# Substitutions in a minibinder against Topoisomerase I damage affected protein 2

The starting design is a 72-residue minibinder modelled against the edge of a β-sheet in its target, Topoisomerase I damage affected protein 2 from *Cyberlindnera fabianii*.

Target: MPAPFTKEDVEALVKAYIHDNDTSDVNHLIQHVLTELKGSTTDYKILVSATLLSQHMGSLDGKHSVGFLWNEETDGHYAVKFETGESWLLVSVSYVKM

Starting design: GPPKKLEVDVVIRLVEDEPDEDNRIYLVNIEPKGQGVSFNFALFGSLKEAKELAESVLSGIKNPKVNLKIIN

Co-folded model of the target and the binder:
Amino acid sequence: MPAPFTKEDVEALVKAYIHDNDTSDVNHLIQHVLTELKGSTTDYKILVSATLLSQHMGSLDGKHSVGFLWNEETDGHYAVKFETGESWLLVSVSYVKM
Amino acid sequence: GPPKKLEVDVVIRLVEDEPDEDNRIYLVNIEPKGQGVSFNFALFGSLKEAKELAESVLSGIKNPKVNLKIIN
């Protein structure tokens, strides 16, 4: 079963947003990503998350866990990390077939 | 005395209303105060699903004092 979108699609959306916008407003970022990805599928529930961590806490490879029913043939998860000056920004997208 | 509770701000906001309750857009922001981290989610779903997401994240936080705000 092909994925509804690729990691590269998610990376491009986040990169385009960061190029044009202030990343301190993560709510606009994650809403933008969600809305763009919704247009590419009717068969998937989509969750977009962003974690901001202070860089003084060191480099963290943050992972988000959300308890969904998971079918490894249809469901997936992508994560993209960015340094934003004083913070790490981890953006992740989960897609779960309905 | 009892252990200090960690204050956690939780905001659940309806961003896009839809007649189908399961296709609404919610933002869920979770910020444990003073920890240098915030967890921020956007989902299609119902208010119930947004609350369940918040509860799932909160279950991973030790001894929280939750300040919940729901903006419909």

The binder's third strand and the preceding loop form backbone hydrogen bonds along the target from Val48 to Ser54. Side chains from the binder's strands meet the target helix running through Asn27, Ile30, Leu34 and Lys38, while the binder's first helix reaches target Lys45 and Leu47. All structures and binding effects described here are computed, not measured. Each variant alters the incumbent, the best binder so far.

## Alanine 42 to glutamine

Binder Ala42, on the third strand, sits against target Ile30 and Leu34 and pairs with the backbone of target Val48. Glutamine here is predicted to weaken binding greatly. No reliable complex emerges, probably because the space beside the target helix is too small for the longer side chain.

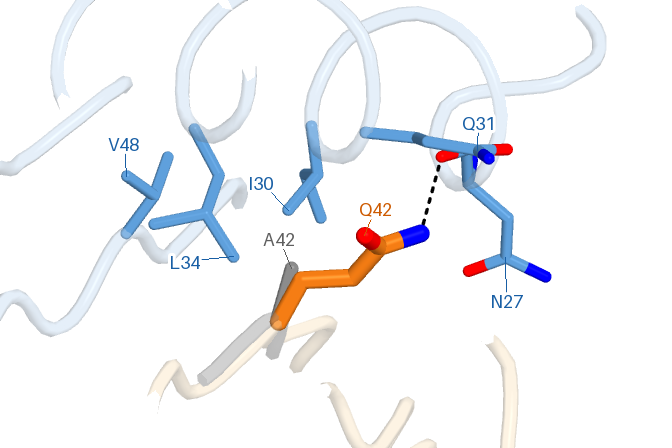
Alanine 42 to glutamine, with the old side chain gray, the new one orange, and target residues including Ile30, Leu34 and Val48 blue. These views use one predicted model apiece and draw its polar contacts as dashes; the text follows the consensus of the predictions, so the two can differ.

## Leucine 43 to histidine

Neighbouring binder Leu43 only grazes target Leu34, Ile46 and Leu47. The histidine variant scores far below the incumbent and has no dependable placement. Such light contacts do not explain the loss, though leucine may support the binder's own fold.

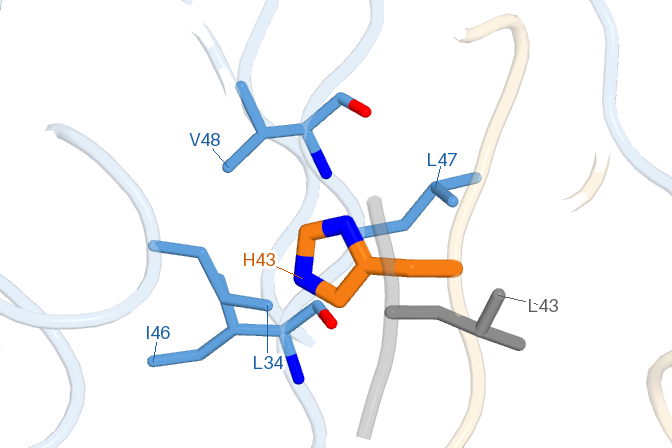
Leucine 43 to histidine, overlaid on the incumbent's pose near target Ile46 and Leu47.

## Serine 38 to leucine and serine 56 to alanine

Binder Ser38, in the loop, pairs with the backbone of target Leu52, while Ser56, in the binder's helix, has no consistent target contact. Together the substitutions are predicted to weaken binding sharply. The binder's position becomes uncertain, and this variant cannot separate the two effects.

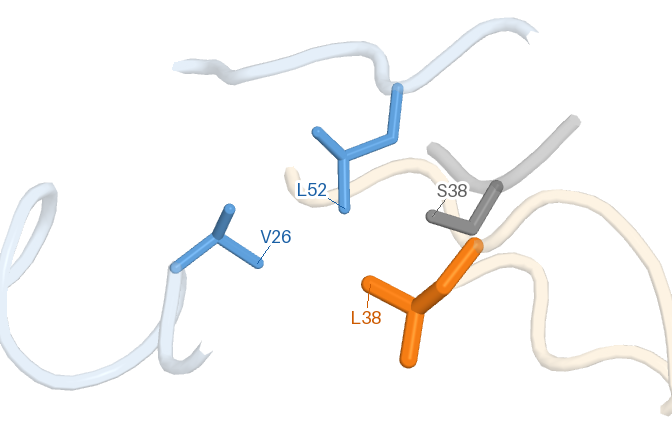
Serine 38 to leucine, overlaid on the incumbent's pose near target Val26 and Leu52.

## Glutamate 49 to tyrosine

From the binder's helix, Glu49 forms a salt bridge with target Lys45. With tyrosine, the design scores below the incumbent. The ring rests against the same lysine, but this packing apparently does not make up for the lost charge pairing.

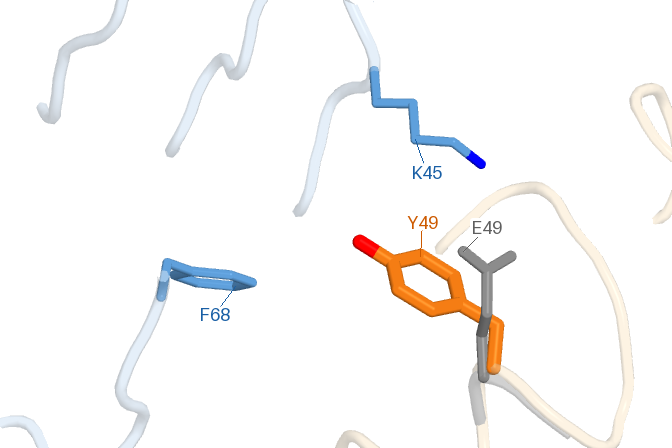
Glutamate 49 to tyrosine beside target Lys45 and Phe68.

## Serine 38 to alanine

Binder Ser38, the backbone partner of target Leu52, here loses only its hydroxyl. The variant scores far below the incumbent, with no convincing bound arrangement. Alanine can make the same backbone bond, so the hydroxyl may help shape the loop, which would also fit the leucine result.

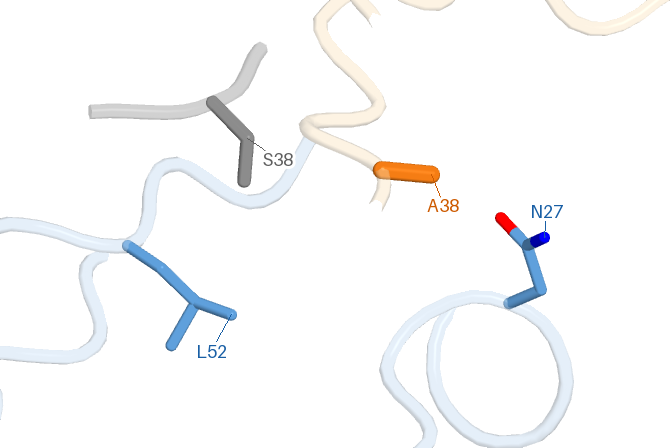
Serine 38 to alanine, overlaid on the incumbent's pose near target Asn27 and Leu52.

## Asparagine 29 to threonine and glutamate 49 to alanine

Binder Asn29, on the second strand, hydrogen-bonds to target Asn27, and binder Glu49 pairs with target Lys45. Replacing both is predicted to weaken binding severely. The complex is poorly defined, plausibly because polar anchors to the target's helix and sheet go at once.

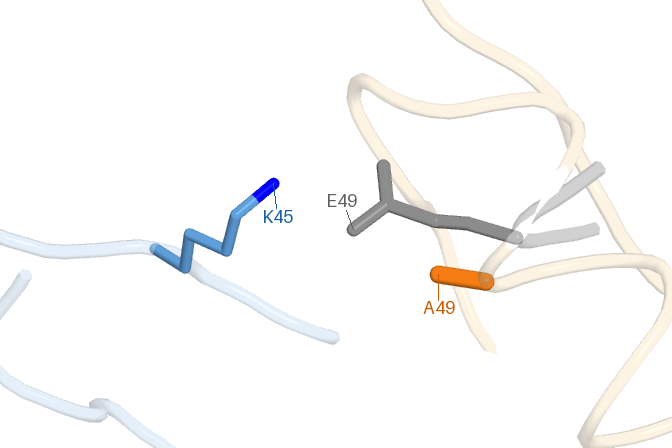
Glutamate 49 to alanine, overlaid on the incumbent's pose near target Lys45.

## Valine 37 to alanine

Binder Val37, in the loop, lies against target Leu53. Alanine is predicted to strengthen binding, and this variant becomes the incumbent. Ala37 keeps no regular contact, and binder Asn40 loses a hydrogen bond to target Ala50. However, binder Ile25, Phe41 and Phe44 gain packing against target Lys38, Leu60 and Tyr44, respectively. The smaller loop residue may let the strands settle better.

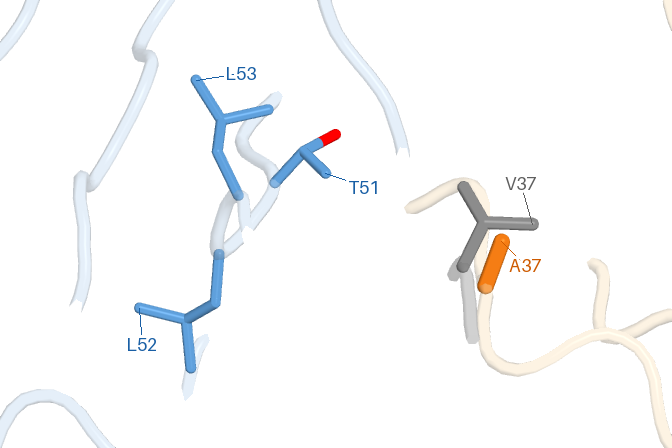
Valine 37 to alanine near target Thr51, Leu52 and Leu53.

## Glutamate 31 to arginine

Binder Glu31, on the second strand, has no persistent target partner. Reversing its charge is predicted to weaken binding. Arginine finds no partner either, and binder Phe44 loses its packing against target Tyr44. Local contacts leave the cause unclear.

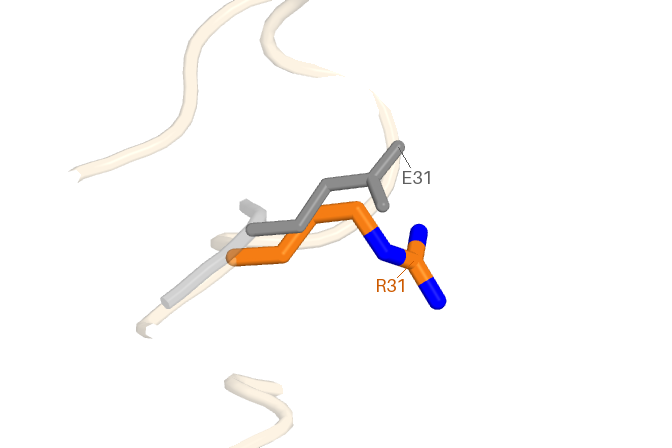
Glutamate 31 to arginine, with no target residue near enough to show.

## Isoleucine 25 to lysine and alanine 42 to isoleucine

Binder Ile25, on the second strand, contacts target Leu34 and Lys38, while binder Ala42 faces target Ile30 and Leu34. The double variant scores far below the incumbent and cannot be placed reliably. Crowding at position 42 would match the glutamine result, although a lysine near target Lys38 could add repulsion.

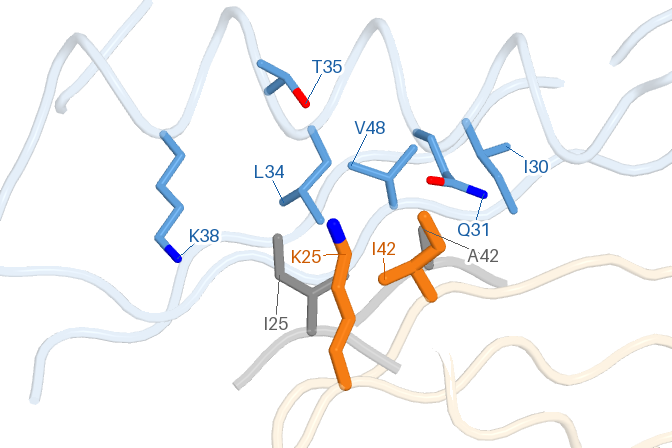
Isoleucine 25 to lysine and alanine 42 to isoleucine beside target Ile30, Leu34 and Lys38.

## Glycine 36 to asparagine and alanine 42 to phenylalanine

In the incumbent, loop residue Gly36 has no stable target contact, and Ala42 remains tucked against the target helix. These substitutions are predicted to weaken binding greatly, and they leave the binding mode unresolved. Bulk at position 42 is again a likely cause, but losing glycine could also strain the loop.

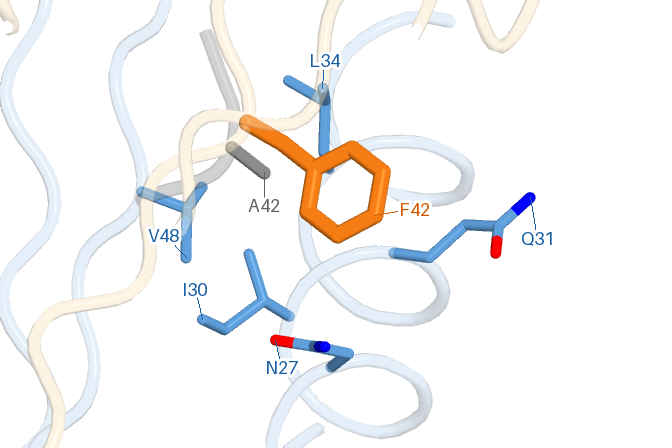
Alanine 42 to phenylalanine beside target Ile30, Leu34 and Val48.

## Glutamate 16 to aspartate and isoleucine 25 to serine

Binder Glu16, on the first strand, forms a salt bridge with target Lys38, and binder Ile25 touches that lysine and target Leu34. The variant scores above the incumbent, so both substitutions are carried forward. Asp16 retains the bridge and Ser25 adds a hydrogen bond to the lysine, although binder Asn40 loses its packing with target Val26 and its backbone bond to target Ala50. Polar partners may suit the lysine's charged tip, but neither substitution is tested alone.

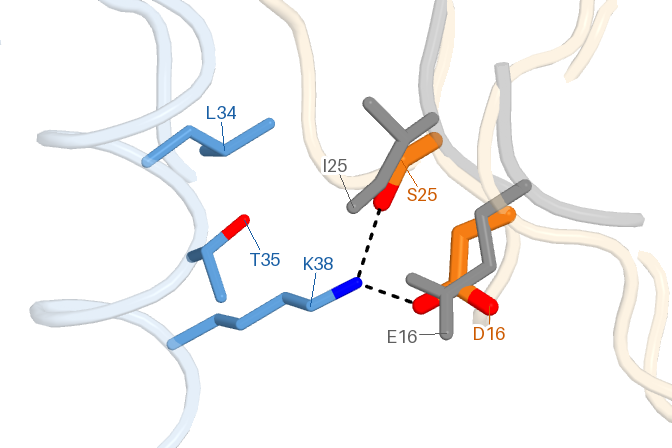
Glutamate 16 to aspartate and isoleucine 25 to serine beside target Leu34, Thr35 and Lys38.

## Phenylalanine 44 to isoleucine and glutamate 49 to methionine

Binder Phe44, on the third strand, nestles among target Leu34, Lys38 and Ile46, sharing a backbone bond with the isoleucine. Binder Glu49 bridges to target Lys45 and touches target Phe68. Changing both is predicted to weaken binding sharply. Ile44 loses target Ile46, Met49 keeps only target Phe68, and binder Val15, Ser25 and Leu53 also lose contacts. Pairing with target Leu52 and Ser54 returns, suggesting a shift toward the loop end of the interface that fails to compensate.

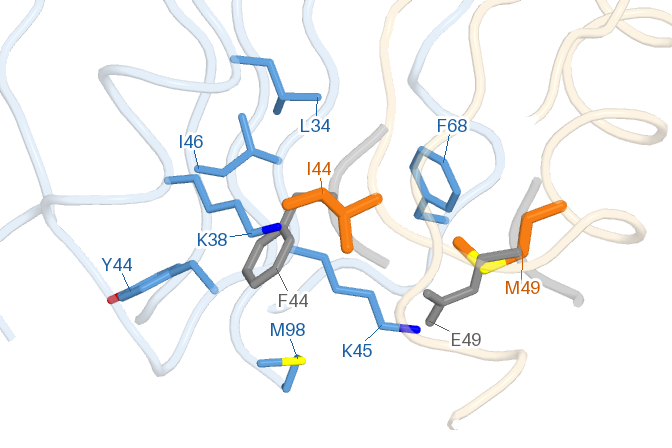
Phenylalanine 44 to isoleucine and glutamate 49 to methionine near target Leu34, Lys38, Lys45, Ile46 and Phe68.

## Glutamate 18 to aspartate and aspartate 22 to isoleucine

In the loop between the binder's first two strands, Glu18 has no lasting target contact and Asp22 only brushes target Met98. This variant scores above the incumbent and replaces it. Neither new residue holds the target, but binder Asn23 gains a hydrogen bond to the backbone of target Tyr44. The pair may act indirectly by reshaping the loop.

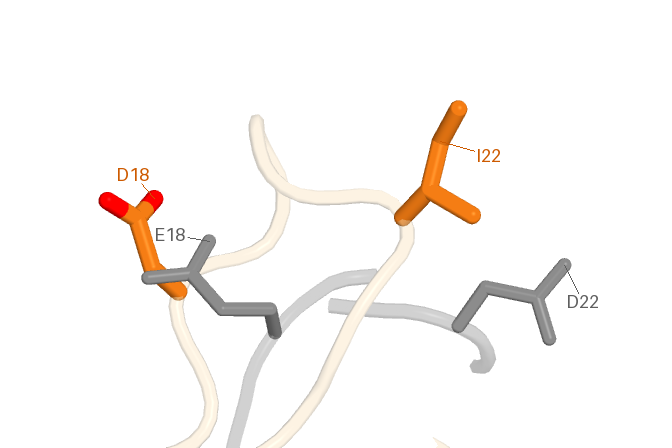
Glutamate 18 to aspartate and aspartate 22 to isoleucine, with no target residue near enough to show.

## Phenylalanine 41 to isoleucine

Binder Phe41, on the third strand, covers target Leu47 and Ser49. The isoleucine variant scores far below the incumbent and lacks a well-defined complex. A smaller, branched side chain probably cannot span this sheet surface as the flat ring does.

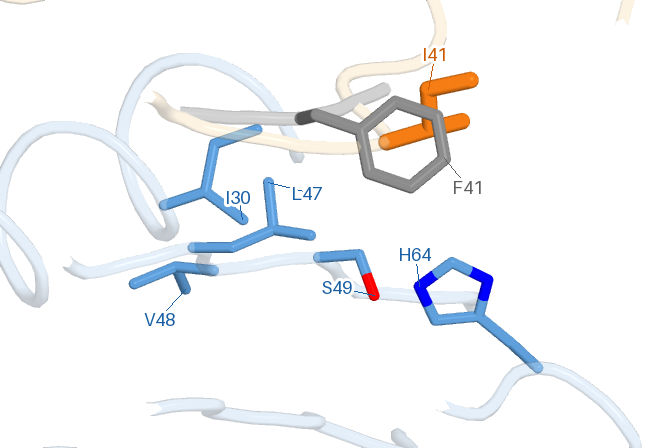
Phenylalanine 41 to isoleucine, overlaid on the incumbent's pose near target Leu47 and Ser49.

## Leucine 27 to phenylalanine

Binder Leu27, on the second strand, leans against target Asn27 and Ile30. Phenylalanine is predicted to weaken binding severely. No trustworthy placement remains, perhaps because the larger, rigid ring fits poorly against the helix.

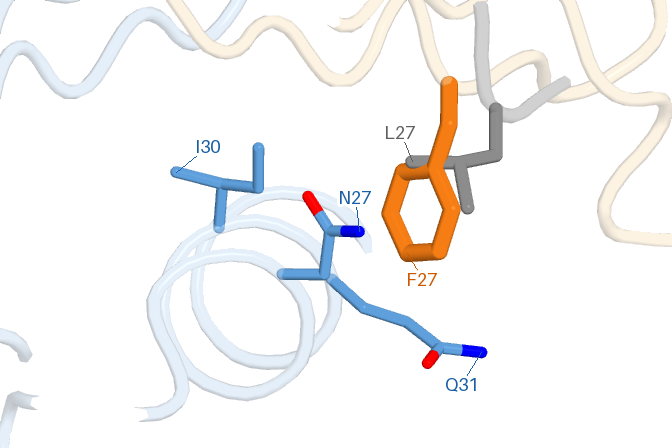
Leucine 27 to phenylalanine beside target Asn27, Ile30 and Gln31.

## Asparagine 40 to proline and leucine 43 to arginine

Binder Asn40 now only skims the target's helix and edge strand, whereas binder Leu43 rests on target Leu47. The variant scores far below the incumbent, and its docking is uncertain. Proline could disrupt the third strand, and arginine puts a charge at a hydrophobic contact; either might be responsible.

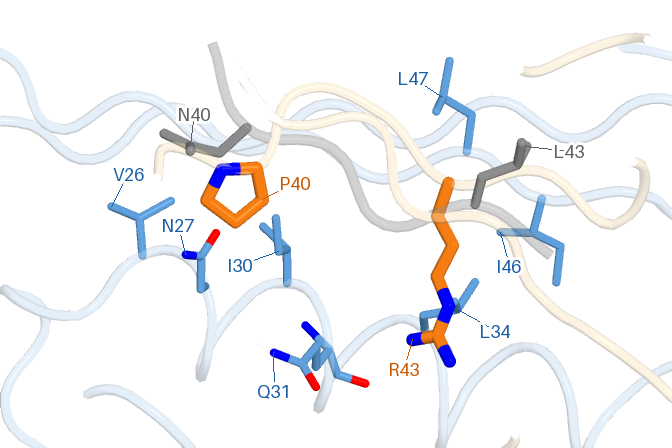
Asparagine 40 to proline and leucine 43 to arginine, overlaid on the incumbent's pose near target Val26, Ile30 and Leu47.

## Aspartate 16 to isoleucine and leucine 43 to alanine

Binder Asp16 supplies the salt bridge to target Lys38, and binder Leu43 contacts target Leu47. Substituting both is predicted to weaken binding greatly, with no credible complex remaining. The lost charge, the reduced hydrophobic packing or both may account for this.

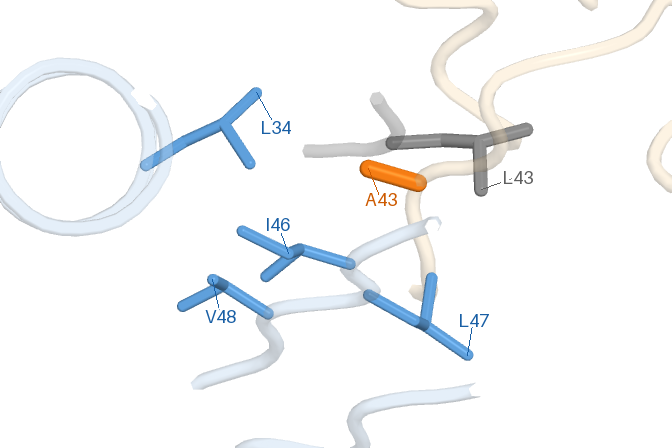
Leucine 43 to alanine, overlaid on the incumbent's pose near target Ile46 and Leu47.

## Leucine 53 to asparagine

Leu53 reaches from the binder's helix to target Leu47. With asparagine, the design scores far below the incumbent and has no clear bound position. The two side chains are roughly similar in size, so the loss of hydrophobic character is the likelier cause.

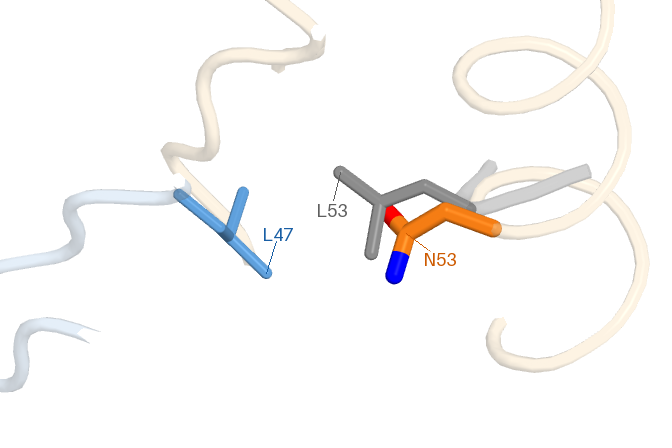
Leucine 53 to asparagine, overlaid on the incumbent's pose near target Leu47.

## Leucine 27 to glycine and asparagine 29 to histidine

Binder Leu27 and Asn29 both engage target Asn27, and the leucine also meets target Ile30. These substitutions are predicted to weaken binding sharply, and the binder's orientation becomes doubtful. Glycine removes a packing side chain and may loosen the strand, while histidine may miss the hydrogen bond.

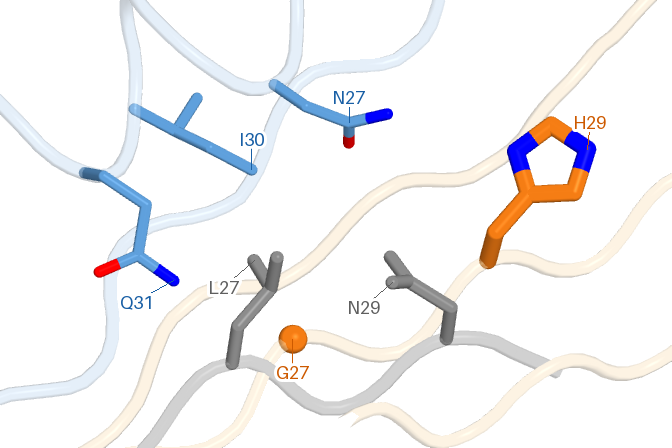
Leucine 27 to glycine and asparagine 29 to histidine beside target Asn27, Ile30 and Gln31.

## The final design and what the predictions favor

The best design combines valine 37 to alanine, glutamate 16 to aspartate, isoleucine 25 to serine, glutamate 18 to aspartate and aspartate 22 to isoleucine. It scores far above the starting design, and its interface is modelled with confidence.

Final design: GPPKKLEVDVVIRLVDDDPDEINRSYLVNIEPKGQGASFNFALFGSLKEAKELAESVLSGIKNPKVNLKIIN

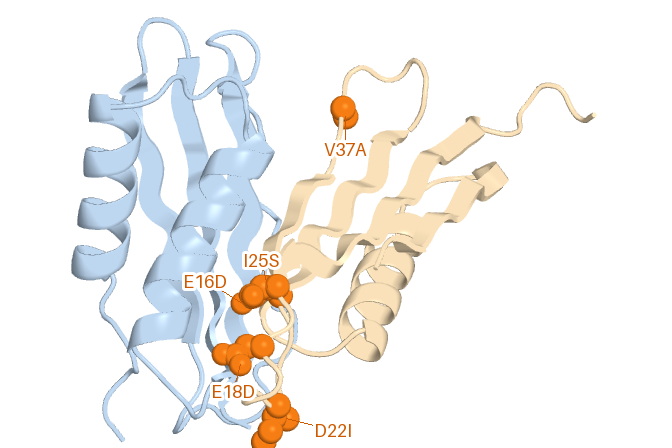
The final complex, with the target pale blue, the binder pale orange and side chains that differ from the start as orange spheres.

The predictions favor a binder that extends the target's sheet, pairing its positions 42 and 44 with the backbone of target Val48 and Ile46. Facing the target helix, they favor a small alanine at binder position 42, leucine at 27 and probably phenylalanine at 44. Target Leu47 is best met by a hydrophobic cluster, here binder Phe41, Leu43 and Leu53.

Around this core, the preferred partners are polar: binder Glu49 for target Lys45, binder Asp16 and Ser25 for target Lys38, binder Asn29 for target Asn27, and binder Asn23 for the backbone of target Tyr44. Of these, only position 49 is tested alone.

The predictions disfavor bulk at binder position 42, a larger ring at 27, loss of the ring at 41, polar residues at 43 or 53, and removal of the acid at 49. The loops offer room for improvement even without direct contacts, although nonpolar replacements for Ser38 are strongly disfavored in the starting design.